# Side-chain changes in a minibinder against the ribonuclease VapC

The target was the bacterial ribonuclease VapC: MMVVDTSVWIDYVNGVRTAQTDILDRELKQDRVVTGDLIIVEFLQGFRDNKQFQQARRLMDSLEYYDFIGKDMAIKAAQNFRLLRKKGVTIHKTIDVLIATFCIEHGFGLLHNDKEYEQMEKILGLRVRR

The starting design was a helical minibinder of 77 residues: MEERKFDRGLYLVRLHIAQKPYDPELAKRLSELIDKLEENPGDEEALKEFIEVGKKIAKEMDPEDREWMESLLKELE

Computed backbone of the complex, before any changes:
Amino acid sequence: MMVVDTSVWIDYVNGVRTAQTDILDRELKQDRVVTGDLIIVEFLQGFRDNKQFQQARRLMDSLEYYDFIGKDMAIKAAQNFRLLRKKGVTIHKTIDVLIATFCIEHGFGLLHNDKEYEQMEKILGLRVRR
Amino acid sequence: MEERKFDRGLYLVRLHIAQKPYDPELAKRLSELIDKLEENPGDEEALKEFIEVGKKIAKEMDPEDREWMESLLKELE
Repeated sequence: MMVVDTSVWIDYVNGVRTAQTDILDRELKQDRVVTGDLIIVEFLQGFRDNKQFQQARRLMDSLEYYDFIGKDMAIKAAQNFRLLRKKGVTIHKTIDVLIATFCIEHGFGLLHNDKEYEQMEKILGLRVRR
Repeated sequence: MEERKFDRGLYLVRLHIAQKPYDPELAKRLSELIDKLEENPGDEEALKEFIEVGKKIAKEMDPEDREWMESLLKELE
């Protein structure tokens, strides 16, 4: 099971062919993709056309869903953020650490195209899908 | 849920027929049928035609996509 970062979702629905979008296509067909509140808001907010928004919403509704945020996850993410900072890693978005923390706690992989997640793999044990 | 798997299947078919140069008449018709099924999943006539047109388009697909498409259509029969 894996979580997919928003930038890969956007590339996928726009027909951009990358190693990551090819992995996403296969995992979707095999029912191995999960989604959650943080991904849904980031992905869906970008659709200006109502028909495209409803289609993308149906896609998200077709996936196994998790609440990524919650008290315990928020505390664990804060601890992970502090550890990354102590190790000299600059994180630009708190949301990225929340997503990574959720994936670690549930044993899910993360499909992404952002270098910051590679540092979280090294330091936090995030499983990056390649 | 089977309903959610069906909705994902429709989306993936729509994406595939938009991204590759399949027969334009078949692709257009399949897109129209997907629209109908998204609005009314219980439309048995649209589902029957979706399966029929889908089998024709599957013959134009690459082997891996064809295998997936044929498996999807078989589950709907």

The largely helical site on VapC combined a hydrophobic patch (Tyr12, Val13, Leu28 and Leu59) with a charged rim (Asp25, Lys29, Asp31, Lys51 and Arg58). The binder laid its first helix across the patch, while its second and fourth helices met the rim. All structures and effects on binding were computed, and none was tested experimentally. Each round modified the best design so far, termed the baseline.

1. In R8K+Y11F+I57V+W68R, binder Arg8 had paired with target Asp31 and hydrogen-bonded to the backbone of Leu28 and Ser62. Binder Tyr11 had rested on target Val13, Gln55 and Leu59, and Trp68 on Lys29, whereas Ile57 had no partner. Relative to the baseline, the changes sharply lowered predicted affinity. No reliable complex emerged, perhaps partly because lysine cannot reproduce arginine's spread of hydrogen bonds.

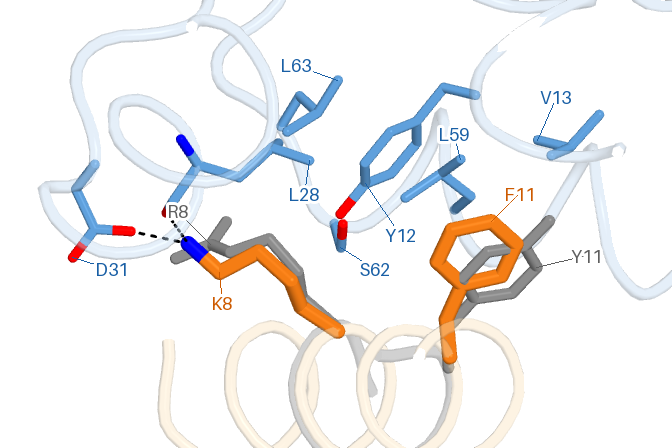
R8K+Y11F near target Val13, Asp31 and Leu59, with old side chains gray, new ones orange and target residues blue. Dashes in these pictures mark polar contacts in a single prediction; the text follows the consensus of the predictions, so the two can differ.

2. E2S+L12I changed a free loop residue and binder Leu12, which had touched target Tyr12 and Leu28. With both in place, predicted binding rose, and this design became the baseline. Ile12 lay against target Leu28 and Lys29. Its branched side chain may have suited that surface better, although its effect was not separated from that of Ser2.

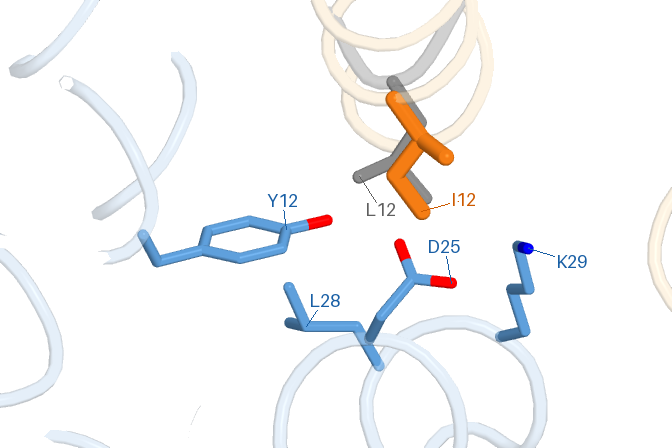
L12I beside target Tyr12, Leu28 and Lys29.

3. I12L+Q19M+E38K+E64D restored binder Leu12 and replaced Gln19, which had touched target Gly15, Glu38, which had formed a salt bridge with Arg58, and Glu64, which had grazed Arg26. When these entered the binder, predicted affinity fell steeply. The binder could not be placed with confidence. Since the starting design had accommodated leucine, reversing the charge opposite target Arg58 was a likelier cause.

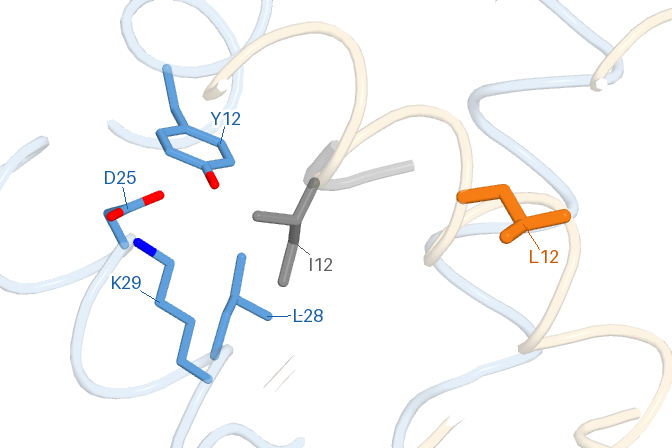
I12L overlaid on the earlier pose, near target Leu28 and Lys29.

4. D7A+L15H+Q19G+E38K was evaluated next. Binder Asp7 had brushed target Ser62, Leu15 had covered Tyr12 and Val13, and Gln19 and Glu38 had met Gly15 and Arg58. This variant was predicted to bind far more weakly than the baseline. His15 left target Val13 and hydrogen-bonded to Asp22, Gly19 made no lasting contact, and the Arg58 salt bridge disappeared. New contacts apparently did not compensate for the lost packing and charge pairing.

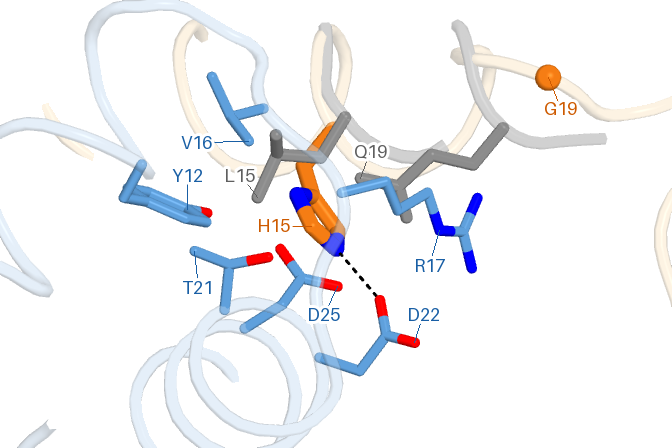
L15H+Q19G near target Tyr12 and Asp22, with the old binder overlaid on the new pose.

5. Of the binder residues changed in E3K+V13I+Q19N+S31I, only Gln19 had touched the target, at Gly15. The set raised predicted affinity above the baseline and was carried forward. Asn19 only skimmed target Asn14 and Gly15, the other new residues stayed clear, and binder Asp7 settled against target Arg58. These small shifts did not clearly explain the gain.

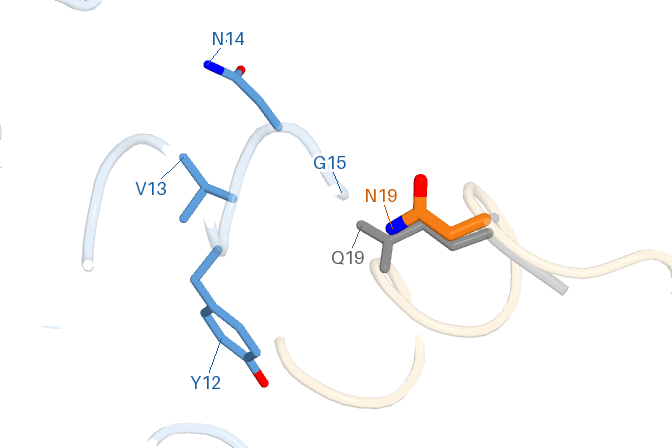
Q19N beside target Asn14 and Gly15.

6. Y11L+R14M+L15V+W68R changed binder Tyr11 and Leu15 on the hydrophobic patch, Arg14 against target Gln55, and Trp68 against Lys29. With these in place, modelled binding fell greatly. No dependable pose remained, plausibly because smaller side chains at positions 11 and 15 covered the patch poorly.

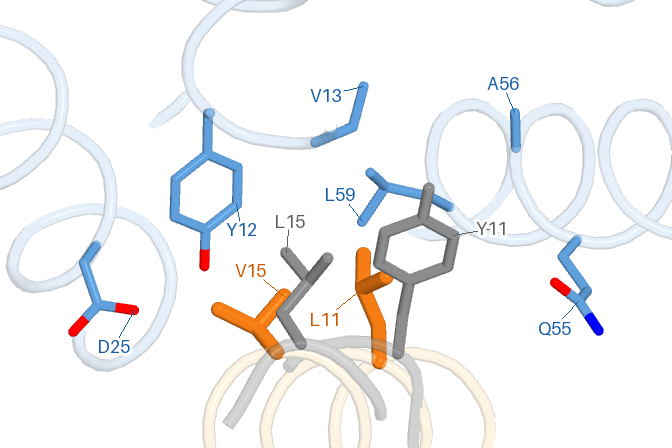
Y11L+L15V overlaid on the earlier pose, near target Tyr12, Val13 and Leu59.

7. K20N+P41A altered two binder loop residues: Lys20 had sat near the similarly charged target Arg17, and Pro41 had no partner. When they were changed, predicted affinity held about level, and the baseline was retained. Neither new residue engaged the target. Any relief of repulsion may have been minor, or offset by binder Lys3 approaching target Arg58.

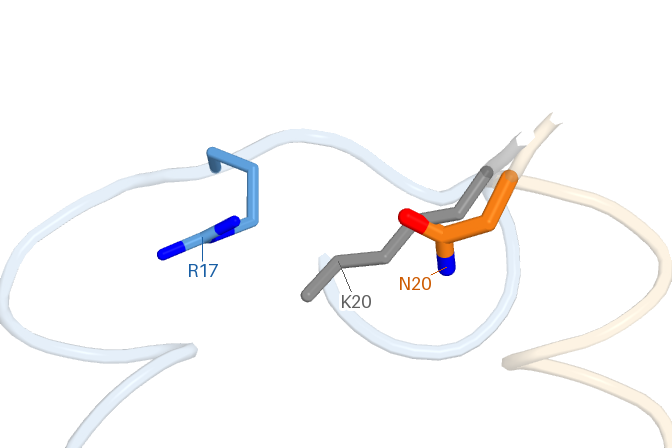
K20N near target Arg17.

8. Y11E+I12V+L15A+E38R replaced three binder residues on the hydrophobic patch and the partner of target Arg58. This design was predicted to bind much more weakly than the baseline. The pose shifted, with Glu11 taking over the salt bridge while binder Arg38 and Arg14 both lay near Arg58. Val12 retained only target Leu28, and Ala15 only Tyr12. Thinner packing and repulsion probably both contributed.

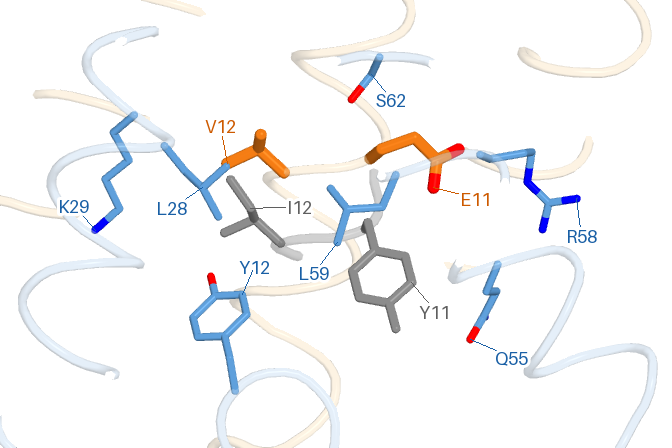
Y11E+I12V near target Leu28, Arg58 and Leu59.

9. Y11L+L15F+D35E+E38S changed binder Tyr11 and Leu15 on the patch and the acids paired with target Lys51 and Arg58. Against the baseline, it lowered computed affinity markedly. Glu35 kept its salt bridge and Phe15 still covered target Tyr12 and Val13, but Leu11 lost Val13 and Gln55, and Ser38 let go of Arg58. The latter two changes seemed the likelier liabilities.

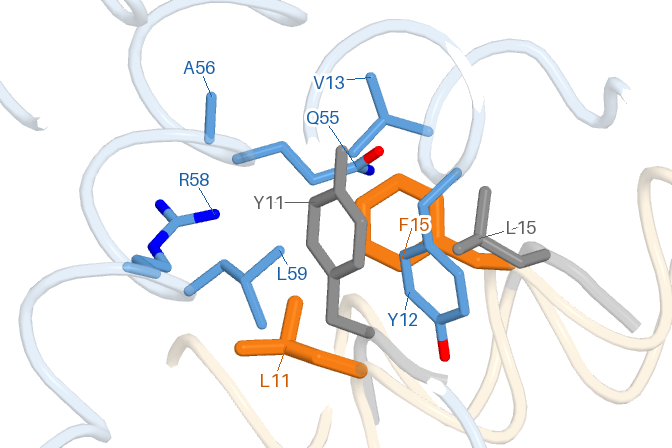
Y11L+L15F near target Tyr12, Val13 and Leu59.

10. In I12D+H16R+E38W+D65Q, binder Ile12 had contacted target Leu28 and Lys29, His16 had by now only grazed Asp25 and Lys29, and Glu38 and Asp65 had paired with Arg58 and Lys29. With these changes, predicted binding dropped sharply. No credible complex formed, consistent with placing a charge against hydrophobic surface while removing salt bridges.

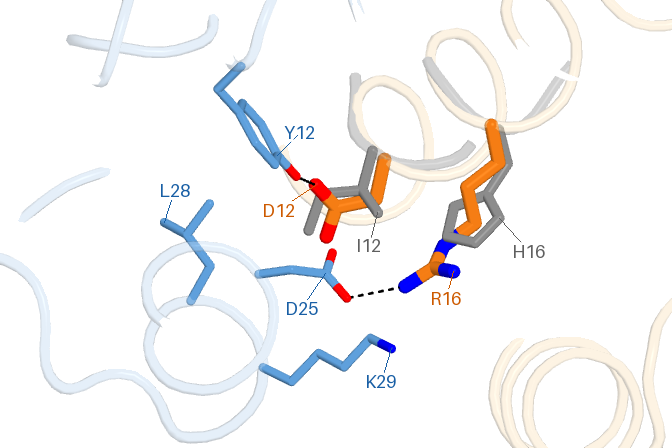
I12D+H16R near target Asp25, Leu28 and Lys29.

11. R8T+Y11H+K20D+W68D replaced binder Arg8 at target Asp31, Tyr11 on the patch, Lys20 near Arg17 and Trp68 on Lys29. When these were introduced, expected affinity fell a long way. The pose was uncertain; threonine was probably too short to replace arginine, and histidine and aspartate offered less nonpolar surface than the rings they replaced.

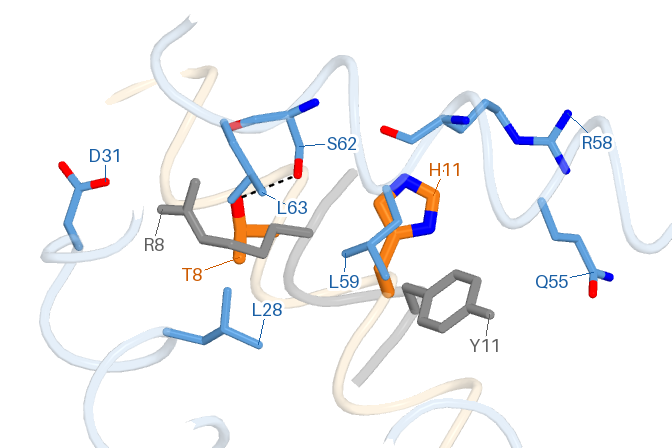
R8T+Y11H near target Asp31, Leu59 and Ser62.

12. D7A+Y11F+I12L+L76I changed binder Asp7, which had leaned on target Arg58, Tyr11 and Ile12 on the patch, and Leu76 outside the interface. The variant was predicted to bind more weakly than the baseline. Phe11 kept the tyrosine's packing partners, but Ala7 left target Arg58, Leu12 exchanged Lys29 for Tyr12, and binder Arg4 lost a hydrogen bond to the Ser62 backbone. This agreed with a preference for Ile12 without isolating it.

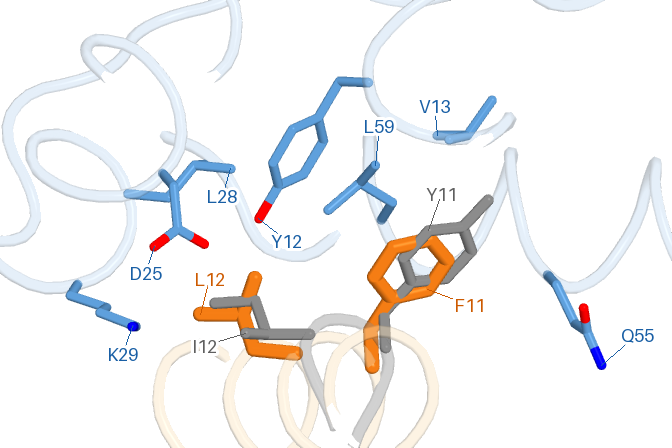
Y11F+I12L near target Tyr12, Leu28 and Leu59.

13. D7Y+Y11L+I12F+D65E again altered binder Asp7 beside target Arg58 and Tyr11 and Ile12 on the patch, together with Asp65, the partner of target Lys29. It lowered predicted affinity far below the baseline. No trustworthy arrangement was found, possibly because new rings crowded positions 7 and 12 while position 11 lost its own.

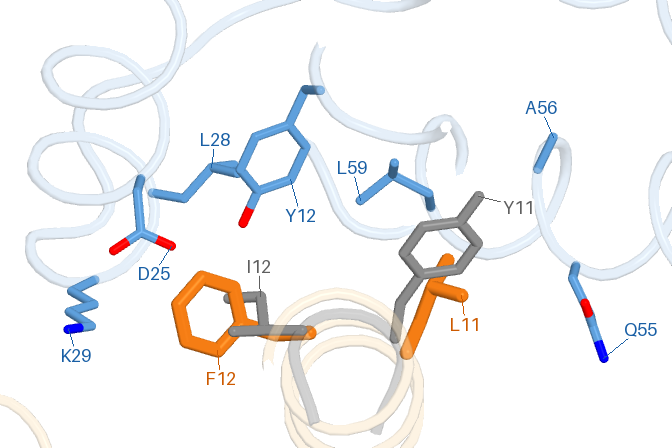
Y11L+I12F near target Tyr12, Leu28 and Leu59.

14. In R8F+Y11E, binder Arg8 had engaged target Leu28, Asp31 and Ser62, and Tyr11 had covered Val13, Gln55 and Leu59. With this pair in place, modelled binding fell steeply. The lack of a reliable pose suggested that the arginine's polar network, the tyrosine's packing or both were central to the interface.

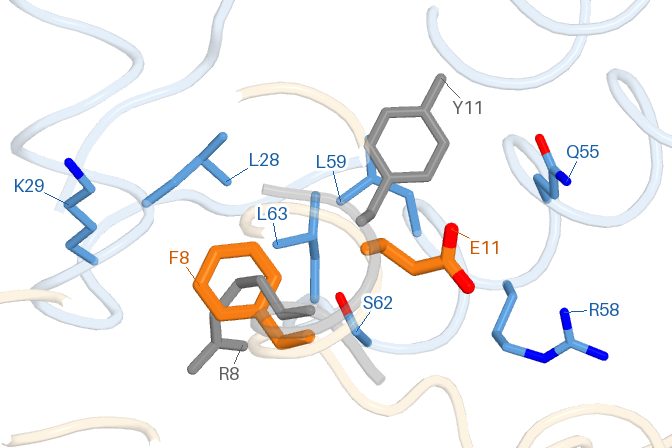
R8F+Y11E overlaid on the earlier pose, near target Leu28, Leu59 and Ser62.

15. D7Y+I12F+D35A+E38T replaced binder Ile12, against target Leu28 and Lys29, and three acids facing Lys51 or Arg58. When these changes were made, predicted affinity declined greatly. The binder found no well-defined position, which may have reflected added bulk and lost attraction to the basic rim.

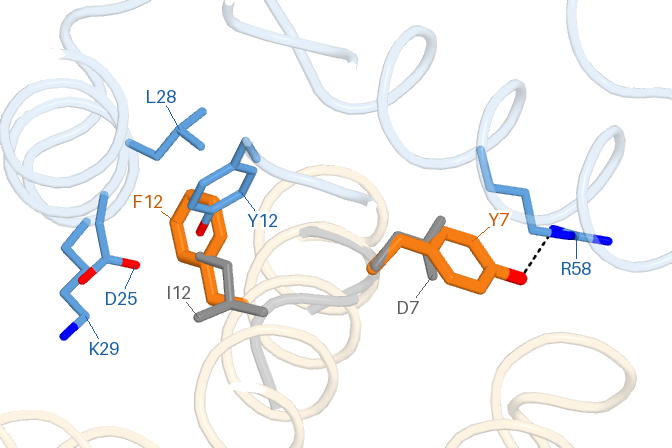
D7Y+I12F near target Leu28, Lys29 and Arg58.

16. I17V+K20N+A27S+K59P changed binder Lys20, near target Arg17, and three residues without steady target contacts. This design was predicted to bind more strongly than the baseline and replaced it. None of the new residues engaged VapC, but binder His16 regained a hydrogen bond to target Asp25. Because K20N had brought no clear gain in round 7, an indirect adjustment of the binder's helices may have contributed.

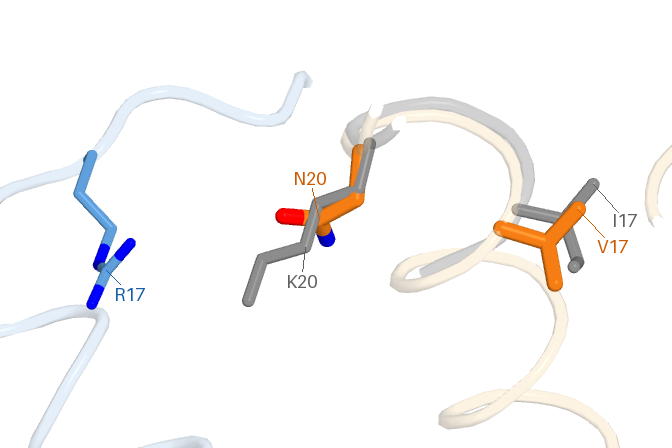
I17V+K20N shown with target Arg17.

17. In L15F+E38D, binder Leu15 had covered target Tyr12 and Val13, and Glu38 had both packed and paired with Arg58. Compared with the baseline, the changes lowered predicted affinity. Asp38 kept the salt bridge without the packing, and Phe15 left target Val13 for Gly15, Thr21 and Asp25. Binder Arg8 also lost its hydrogen bond to target Leu28, suggesting that the altered side-chain sizes disturbed the seating of the first helix.

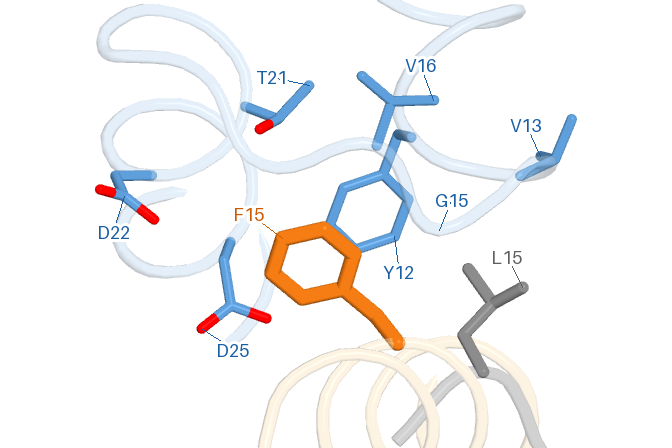
L15F near target Tyr12, Val13, Thr21 and Asp25.

The best design came from round 16 and combined the changes of rounds 2, 5 and 16: MSKRKFDRGLYIIRLHVANNPYDPELSKRLIELIDKLEENPGDEEALKEFIEVGKKIAPEMDPEDREWMESLLKELE

It had a confidently modelled interface and was predicted to bind far better than the starting design, although Ile12 was its only new residue in steady contact with VapC.

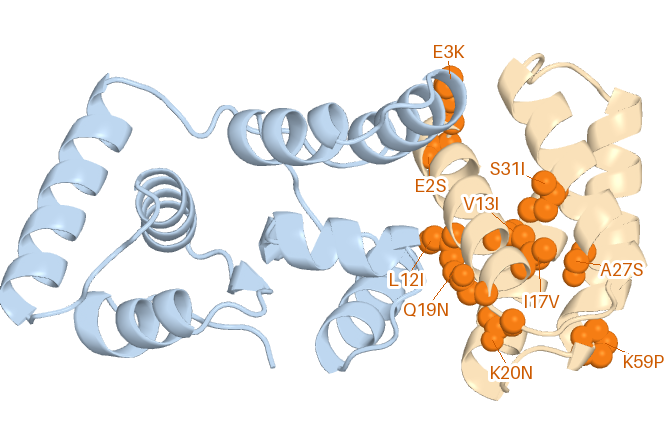
The final complex, with the target pale blue, the binder pale orange and side chains that differ from the start as orange spheres.

The predictions favored a binder whose first helix carried an aromatic ring at position 11, isoleucine at 12 and leucine at 15 over the hydrophobic patch. Around these, they favored Arg8 reaching target Asp31 and the nearby backbone, His16 bonding to Asp25 and Lys29, and Trp68 resting on Lys29. The binder's acids Asp35, Glu38 and Asp65 matched target Lys51, Arg58 and Lys29, respectively. Because changes always came in groups, these individual preferences remained inferences. The designs to avoid were those that shrank or charged the hydrophobic residues, put phenylalanine at 12 or 15, replaced Arg8, or set a positive charge at position 38. Predicted gains came from conservative or peripheral changes that preserved this arrangement.